The target is a polymerase nucleotidyl transferase domain-containing protein from unclassified Elusimicrobiota, possibly just one domain of it. The binder is an antibody Fv.

Target: MIDQEIVNRTIPILKSYGVARASIFGSFVRGEQTPKSDIDLLIQPPLGMTLFGLGGLCSDLEDALHRPVDLVQYDFIKPSLRKTIMNEKIDIL

Starting binder: VH: EVQLVQSGAEVKKPGASVKVSCKASGYTFTEYHMSWVRQAPGQRLEWMGYITGKSGMAKYNEKFTGRVTITRDTSASTAYMELSSLRSEDTAVYYCARIGKYDDDDYGGYFDYWGQGTLVTVSS VL: DIQMTQSPSSLSASVGDRVTITCRASQDVDDQLNWYQQKPGKAPKLLLYYATNLQSGVPSRFSGSGSGTDYTLTISSLQPEDFATYFCQQDFEYPYTFGGGTKVEIK

Predicted starting complex, target first:
Amino acid sequence: MIDQEIVNRTIPILKSYGVARASIFGSFVRGEQTPKSDIDLLIQPPLGMTLFGLGGLCSDLEDALHRPVDLVQYDFIKPSLRKTIMNEKIDIL
Amino acid sequence: EVQLVQSGAEVKKPGASVKVSCKASGYTFTEYHMSWVRQAPGQRLEWMGYITGKSGMAKYNEKFTGRVTITRDTSASTAYMELSSLRSEDTAVYYCARIGKYDDDDYGGYFDYWGQGTLVTVSS
Amino acid sequence: DIQMTQSPSSLSASVGDRVTITCRASQDVDDQLNWYQQKPGKAPKLLLYYATNLQSGVPSRFSGSGSGTDYTLTISSLQPEDFATYFCQQDFEYPYTFGGGTKVEIK
């Protein structure tokens, strides 16, 4: 179950940073979110994006969504969580 | 056919650095991650880290924190591993190895193709 | 770090024998367990990944089984070219770690 408002606010910001591929996972996908829940996003950073650029993206998303955002790169999914995340994710971009 | 061809053997003194190259062919270089694994004489294989194909970012085994740097040159389809502040216990064969994937964006942590290995000998 | 313990450390067997090699992880690795063959002076070669998936080009006499902490590599009918050392490796959590190996000698 995905809040479409979150998706609609997220996509333009991702595109402004050159991100062409993204998914949402975690509690918001499972319908288990609380008012304090992080929004968990998978992204593929564009070639050349720095850690500073990733930090800026995360900050802009948090500002737009008014809650913490956990950015995970597809390339660095925690190995023990790979199966769970890949099975539950919903592609948004 | 996937091939990984590494640079030749090196002899180094303690405190020096070594940079080993790994030239890939037979696949799209940027679609796969490249790992580095070493094997000291009579010892088990030891994972050092990997560099991602698409974004070129590295993940390291924290045992080597501060001494290992993994880089790549996408135009040459070549990955590099540099190990600094060498000690005699760094004497080993160093392998590059491609990380396999289950599907697009769904990477494993298994090593499906390996380079021939590069012997690095550290002696005074 | 997840410690990987293989047994036996070495074995001798005849051509045609069924050979079983065991790998034990210090914690549950949820089938994220891979197997490699290494011949003297050569790089490792992937045999199996995700516990049971046979790598392309690997003969069907090789198979994997197990779950949780205990995994097994089986060679159903040992061939002369199977003289080698076999390693397990987990990719469940960083750092990825390897077993100590099992040396198979053909008699």

The site centres on the Y74–K78 loop and the helical P79, S80, R82, K83 and M86, with R21, Q44–L51, L54 and Q73 alongside. Binder residues are labelled VH or VL, numbered sequentially along each chain; unlabelled residues are the target's. All structures and binding outcomes here are computed estimates, not measurements. Each design modifies the best so far, the incumbent.

VL Y50, in CDR-L2, hydrogen-bonds to K83. Is it true that VL Y50G would leave binding unaffected?

Result: No, predicted binding rises, and this becomes the incumbent. Glycine makes no steady contact, but VL D30 gains a backbone hydrogen bond to K83. Removing the ring may let the lysine settle against CDR-L1.

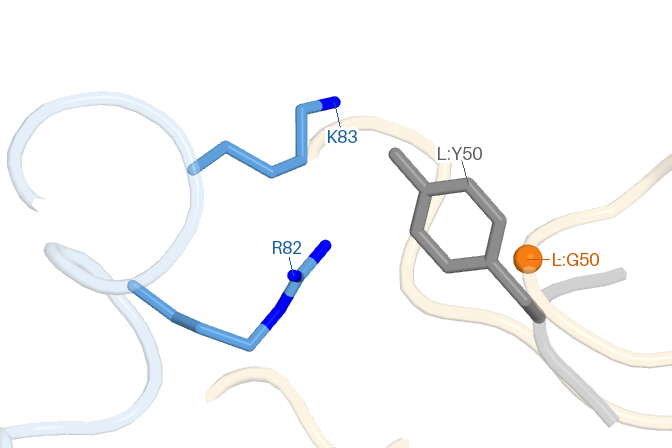
VL Y50G near R82 and K83, with the old side chain gray, the new orange and the target's residues blue. Each close-up shows one of several predicted models, with close polar atoms joined by dashes; the text follows the consensus of the predictions, so the two can differ.

VL D31 (CDR-L1) grazes K83, and VL D91 (CDR-L3) grazes P79. How does VL D31Q + D91N stack up against the incumbent?

Result: Far behind in predicted binding, with no reliable pose. Losing negative charge near a basic helix may hurt, but neither substitution can be blamed individually.

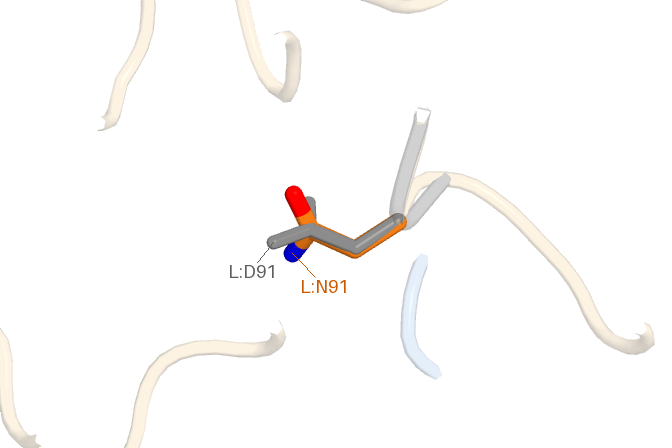
VL D91N overlaid on the earlier pose, with no target residue close enough to draw.

VH D105, in CDR-H3, forms a salt bridge with R21 and rests on Y74. Any binding benefit from VH D105L?

Result: Yes, a predicted benefit, and it is kept. Leucine packs against R21, Q44 and Y74, while VH H33 gains a hydrogen bond to D75. Covering the ring and arginine's hydrocarbon stem apparently outweighs the charge pair.

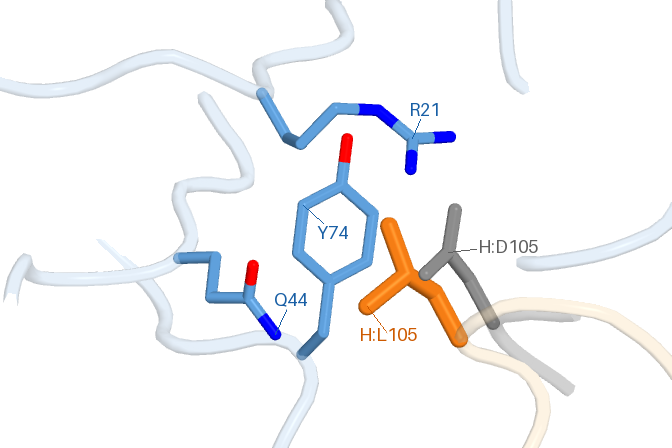
VH D105L beside R21, Q44 and Y74.

VL E93, in CDR-L3, only brushes P79. Would VL E93D be a step backward?

Result: No, the prediction stands still, and the incumbent stays. The shorter acid brushes P79 too, so length seems unimportant here.

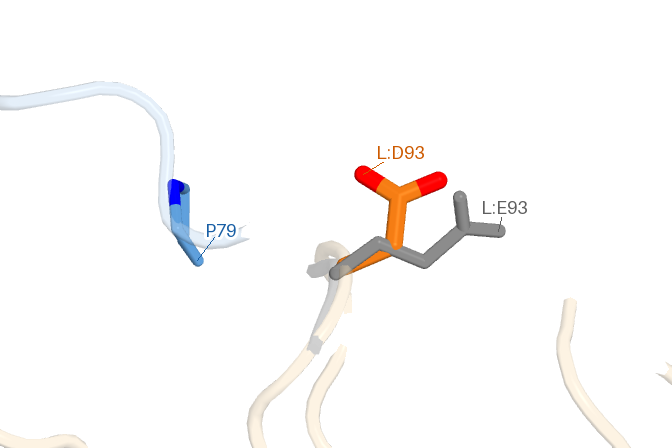
VL E93D near P79.

VL D31 grazes K83, while VL Y94, in CDR-L3, lies against P79. What is the expected outcome of VL D31R + Y94P?

Result: Probably much diminished binding. Both contacts persist, but VH H33 loses its hydrogen bond to D75 and VL D30 its packing on K83. Repulsion between arginine and K83, or proline's constrained backbone, could be responsible.

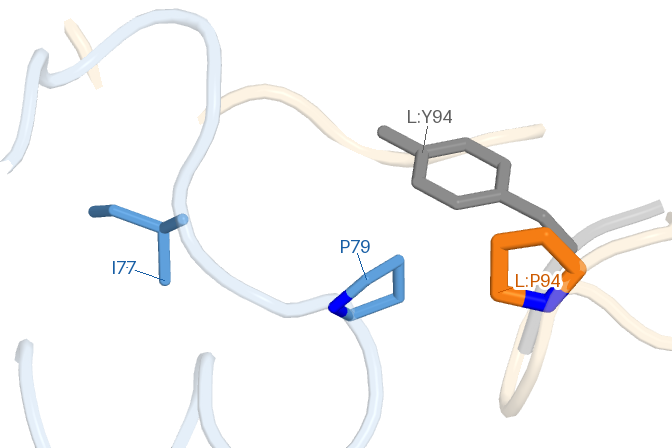
VL Y94P near I77 and P79.

VH L105 sits against R21, Q44 and Y74. With VH L105P, is binding tightened or loosened?

Result: Greatly loosened, by the look of the prediction, and no convincing pose emerges. Proline lacks leucine's reach and may distort CDR-H3.

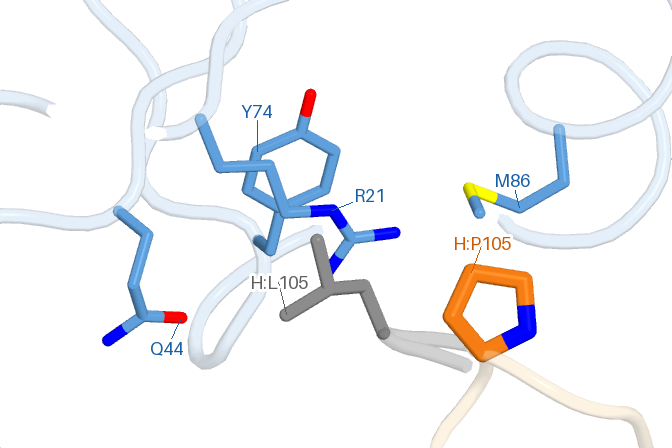
VH L105P with R21, Q44, Y74 and M86.

VH Y50 (CDR-H2) hydrogen-bonds to the D75 backbone and packs against F76; VH D104 (CDR-H3) forms a salt bridge with R21. Would VH Y50F + D104S leave binding unaffected?

Result: Yes, essentially, as modelled, so the incumbent holds. Phenylalanine keeps the F76 contact, and serine hydrogen-bonds to R21. The tyrosine hydroxyl and the charge both look dispensable, unless their effects cancel.

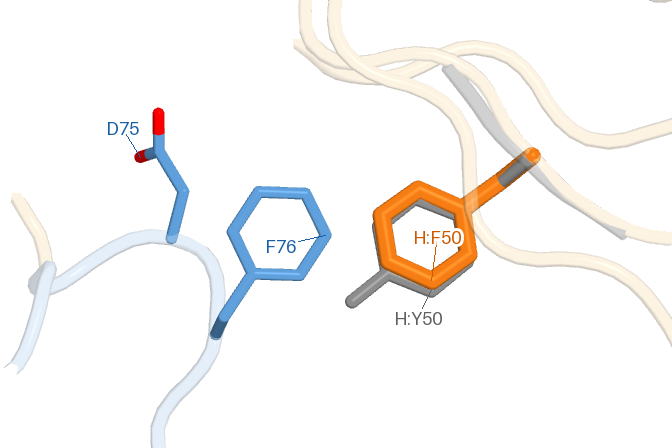
VH Y50F beside D75 and F76.

VL E93 makes only glancing contact with P79. How does VL E93T compare with the incumbent?

Result: Roughly level in predicted binding, and it is not adopted. Threonine is just as peripheral, suggesting that charge matters little here.

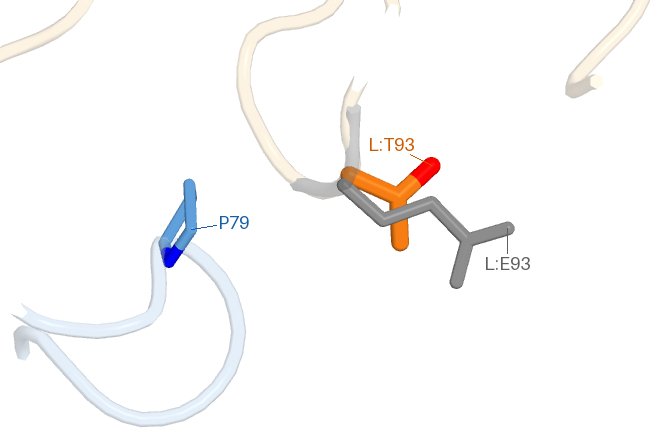
VL E93T near P79.

VH S55, in CDR-H2, skims Q73 and D75, and VL Y94 rests on P79. Does VH S55T + VL Y94W bring any benefit?

Result: Yes, a predicted gain, and both are carried forward. Threonine packs against P45, and tryptophan spans F76, K78 and P79. Each plausibly buries more nonpolar surface, though their contributions cannot be separated.

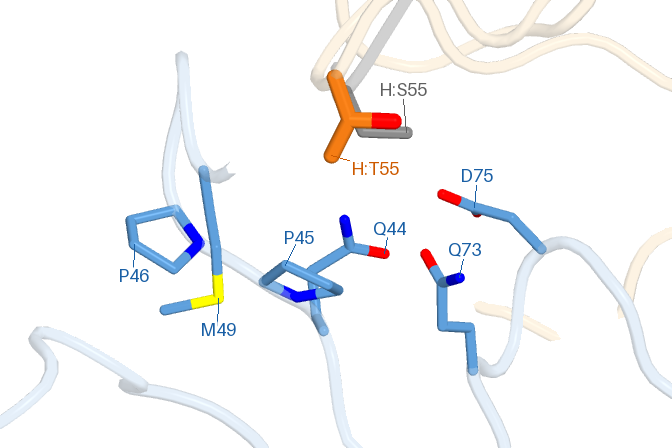
VH S55T among Q44, P45, P46, M49, Q73 and D75.

VL Y96, in CDR-L3, also lies against P79. Would VL Y96I set this binder back?

Result: Yes, predicted binding worsens sharply, leaving no dependable pose. Proline stacks well on aromatic rings, and branched isoleucine probably cannot replace that flat face.

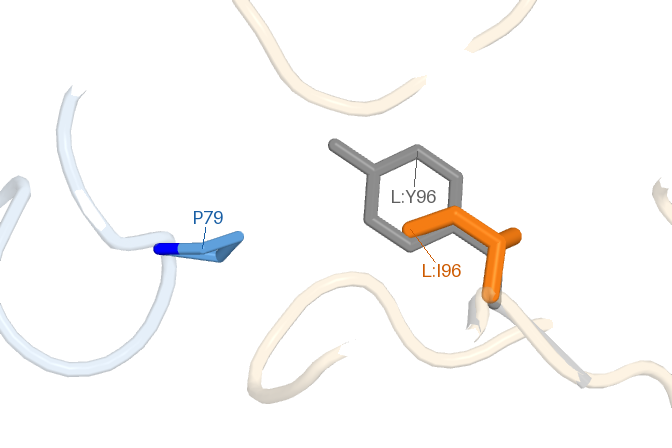
VL Y96I overlaid on the earlier pose, beside P79.

VH Y107, in CDR-H3, lightly touches Y74, D75 and R82. What should be expected of VH Y107R?

Result: Probably diminished binding, so it is dropped. Arginine forms a salt bridge with D75, but VL Y96 loses its packing on P79. The new charge pair seems not to repay that loss.

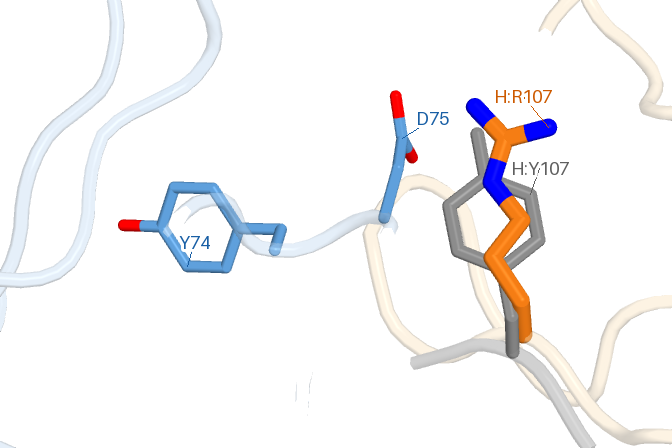
VH Y107R near Y74 and D75.

VH Y50 engages the D75 backbone and F76, while VL D91 grazes P79. Does VH Y50I + VL D91E tighten or loosen binding?

Result: The prediction is looser binding, and the incumbent stays. Isoleucine has no steady contact, and glutamate merely skims P79 and R82. VH H33 and VH T55 gain hydrogen bonds to D75 and VH Y107 packs on Y74, but VH M57 leaves L51 and L54, and VL Q32 loses its hydrogen bond to the P79 backbone. Since phenylalanine was tolerated, the missing ring is a suspect, though glutamate may contribute.

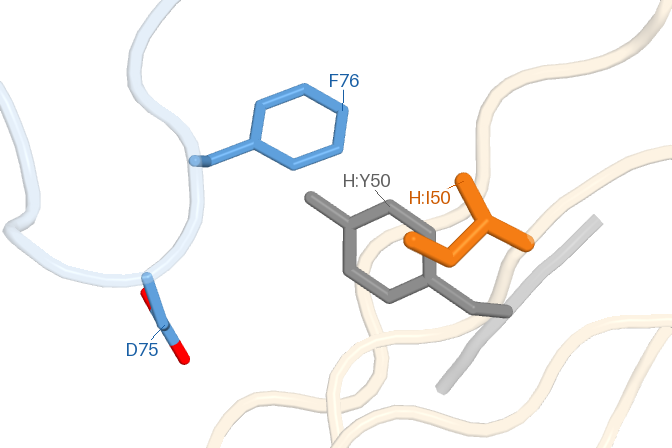
VH Y50I beside D75 and F76.

VH Y102, in CDR-H3, leans on R82. Is binding indifferent to VH Y102F?

Result: Essentially yes, as computed, and tyrosine stays. Phenylalanine also leans on R82, so the hydroxyl appears unnecessary.

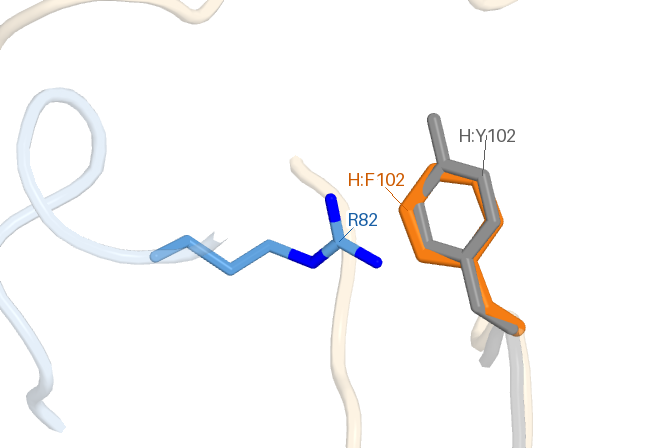
VH Y102F beside R82.

VH M57, in CDR-H2, nestles against T50, L51, L54 and F76. Where does VH M57L stand against the incumbent?

Result: About level in predicted binding, so methionine remains. Leucine keeps only L51 and F76, but VH T30 now meets L47, and VH K54 forms a backbone hydrogen bond with G48. These gains may offset the shorter reach.

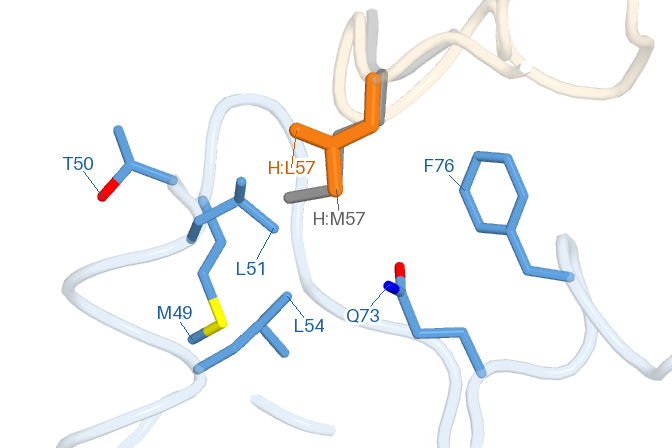
VH M57L among M49, T50, L51, L54, Q73 and F76.

VH D104 pairs with R21, and VL D31 grazes K83. Is anything gained from VH D104P + VL D31N?

Result: No predicted benefit or harm, and neither is kept. Proline makes no lasting contact, while asparagine still grazes K83. Neither charge seems essential, which hints that VL D91N drove the earlier loss with VL D31Q, without proving it.

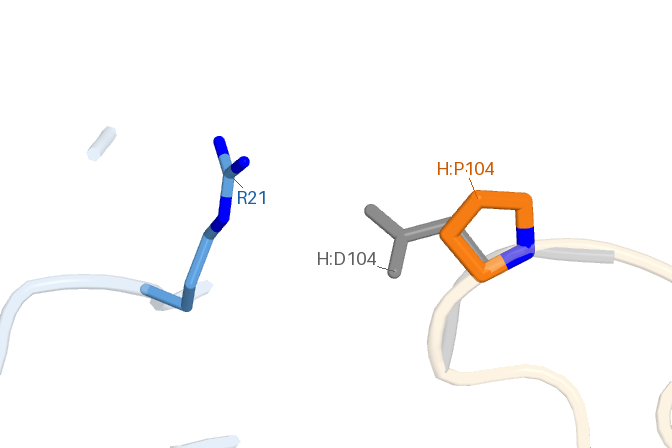
VH D104P near R21.

VH Y102 presents its ring to R82. Would VH Y102W be a step backward?

Result: No, more like standing still in the prediction, so tyrosine is retained. Tryptophan packs on R82, and VH Y107 settles against D75. Any of these aromatic faces seems to suit the arginine.

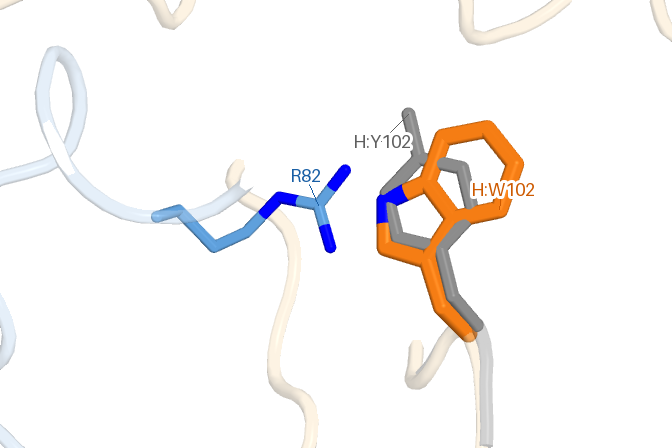
VH Y102W beside R82.

VH D106, in CDR-H3, forms a salt bridge with R82 and touches M86. What is the expected effect of VH D106E?

Result: Probably unchanged binding, and aspartate stays. Glutamate preserves both interactions and adds packing on R82, to no evident advantage.

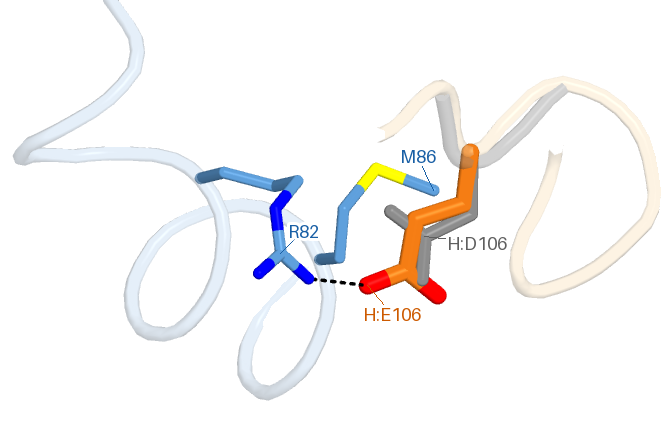
VH D106E with R82 and M86.

From those same contacts with R82 and M86, does VH D106Y tighten or loosen binding?

Result: Seemingly neither, as modelled, and it is not taken up. Tyrosine packs against both residues, while VH Y102 loses its R82 contact. R82 gains a salt bridge with VL D91 and backbone hydrogen bonds involving VL D91 and VH Y107, which may compensate for the lost acid.

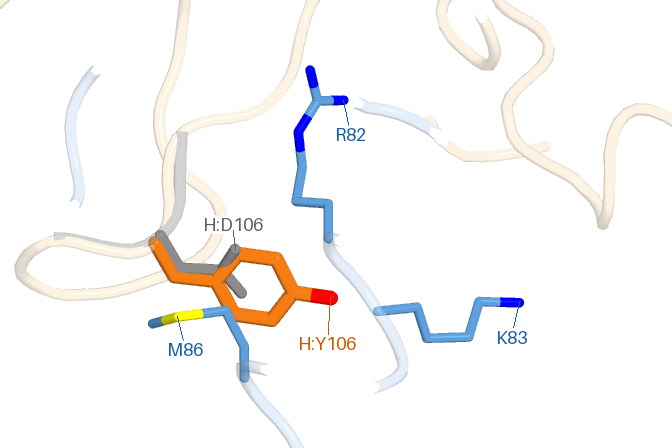
VH D106Y with R82, K83 and M86.

The best design overall carries VH S55T + D105L and VL Y50G + Y94W. It is predicted to bind far better than the start, with a confidently modelled interface.

Final binder: VH: EVQLVQSGAEVKKPGASVKVSCKASGYTFTEYHMSWVRQAPGQRLEWMGYITGKTGMAKYNEKFTGRVTITRDTSASTAYMELSSLRSEDTAVYYCARIGKYDDLDYGGYFDYWGQGTLVTVSS VL: DIQMTQSPSSLSASVGDRVTITCRASQDVDDQLNWYQQKPGKAPKLLLYGATNLQSGVPSRFSGSGSGTDYTLTISSLQPEDFATYFCQQDFEWPYTFGGGTKVEIK

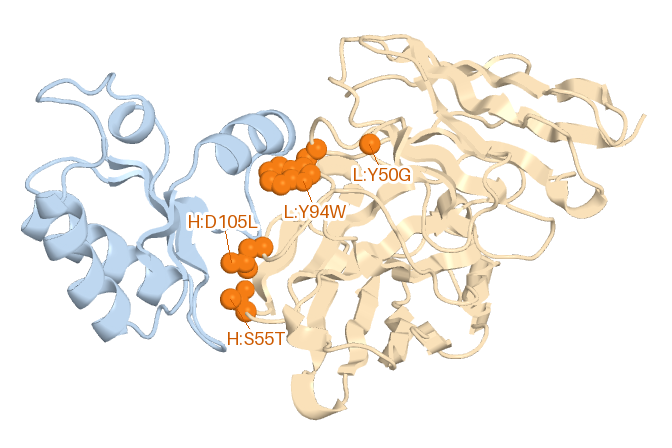
The final complex, with the target pale blue, the binder pale orange and side chains that differ from the start as orange spheres.

The predictions favor aromatic cover over F76 and P79: tyrosine at VL 96, a ring at VH 50, and tryptophan at VL 94, supported only together with threonine at VH 55. They favor leucine at VH 105 against R21 and Y74, and glycine at VL 50, leaving K83 to VL D30. Methionine or leucine at VH 57 suits the patch around L51, and aromatics at VH 102 suit R82. Hydrogen bonds from VH H33 to D75, VL Q32 to the P79 backbone and VL F92 to the S80 backbone complete the modelled interface.

VH 104, VH 106 and VL 93 look tolerant, and individual salt bridges often seem replaceable. The predictions disfavor proline at VH 105, arginine at VH 107 and isoleucine at VL 96. Replacing VL D91, or introducing VH Y50I, VL D31Q, VL D31R or VL Y94P, also warrants caution, although these lost ground only in pairs.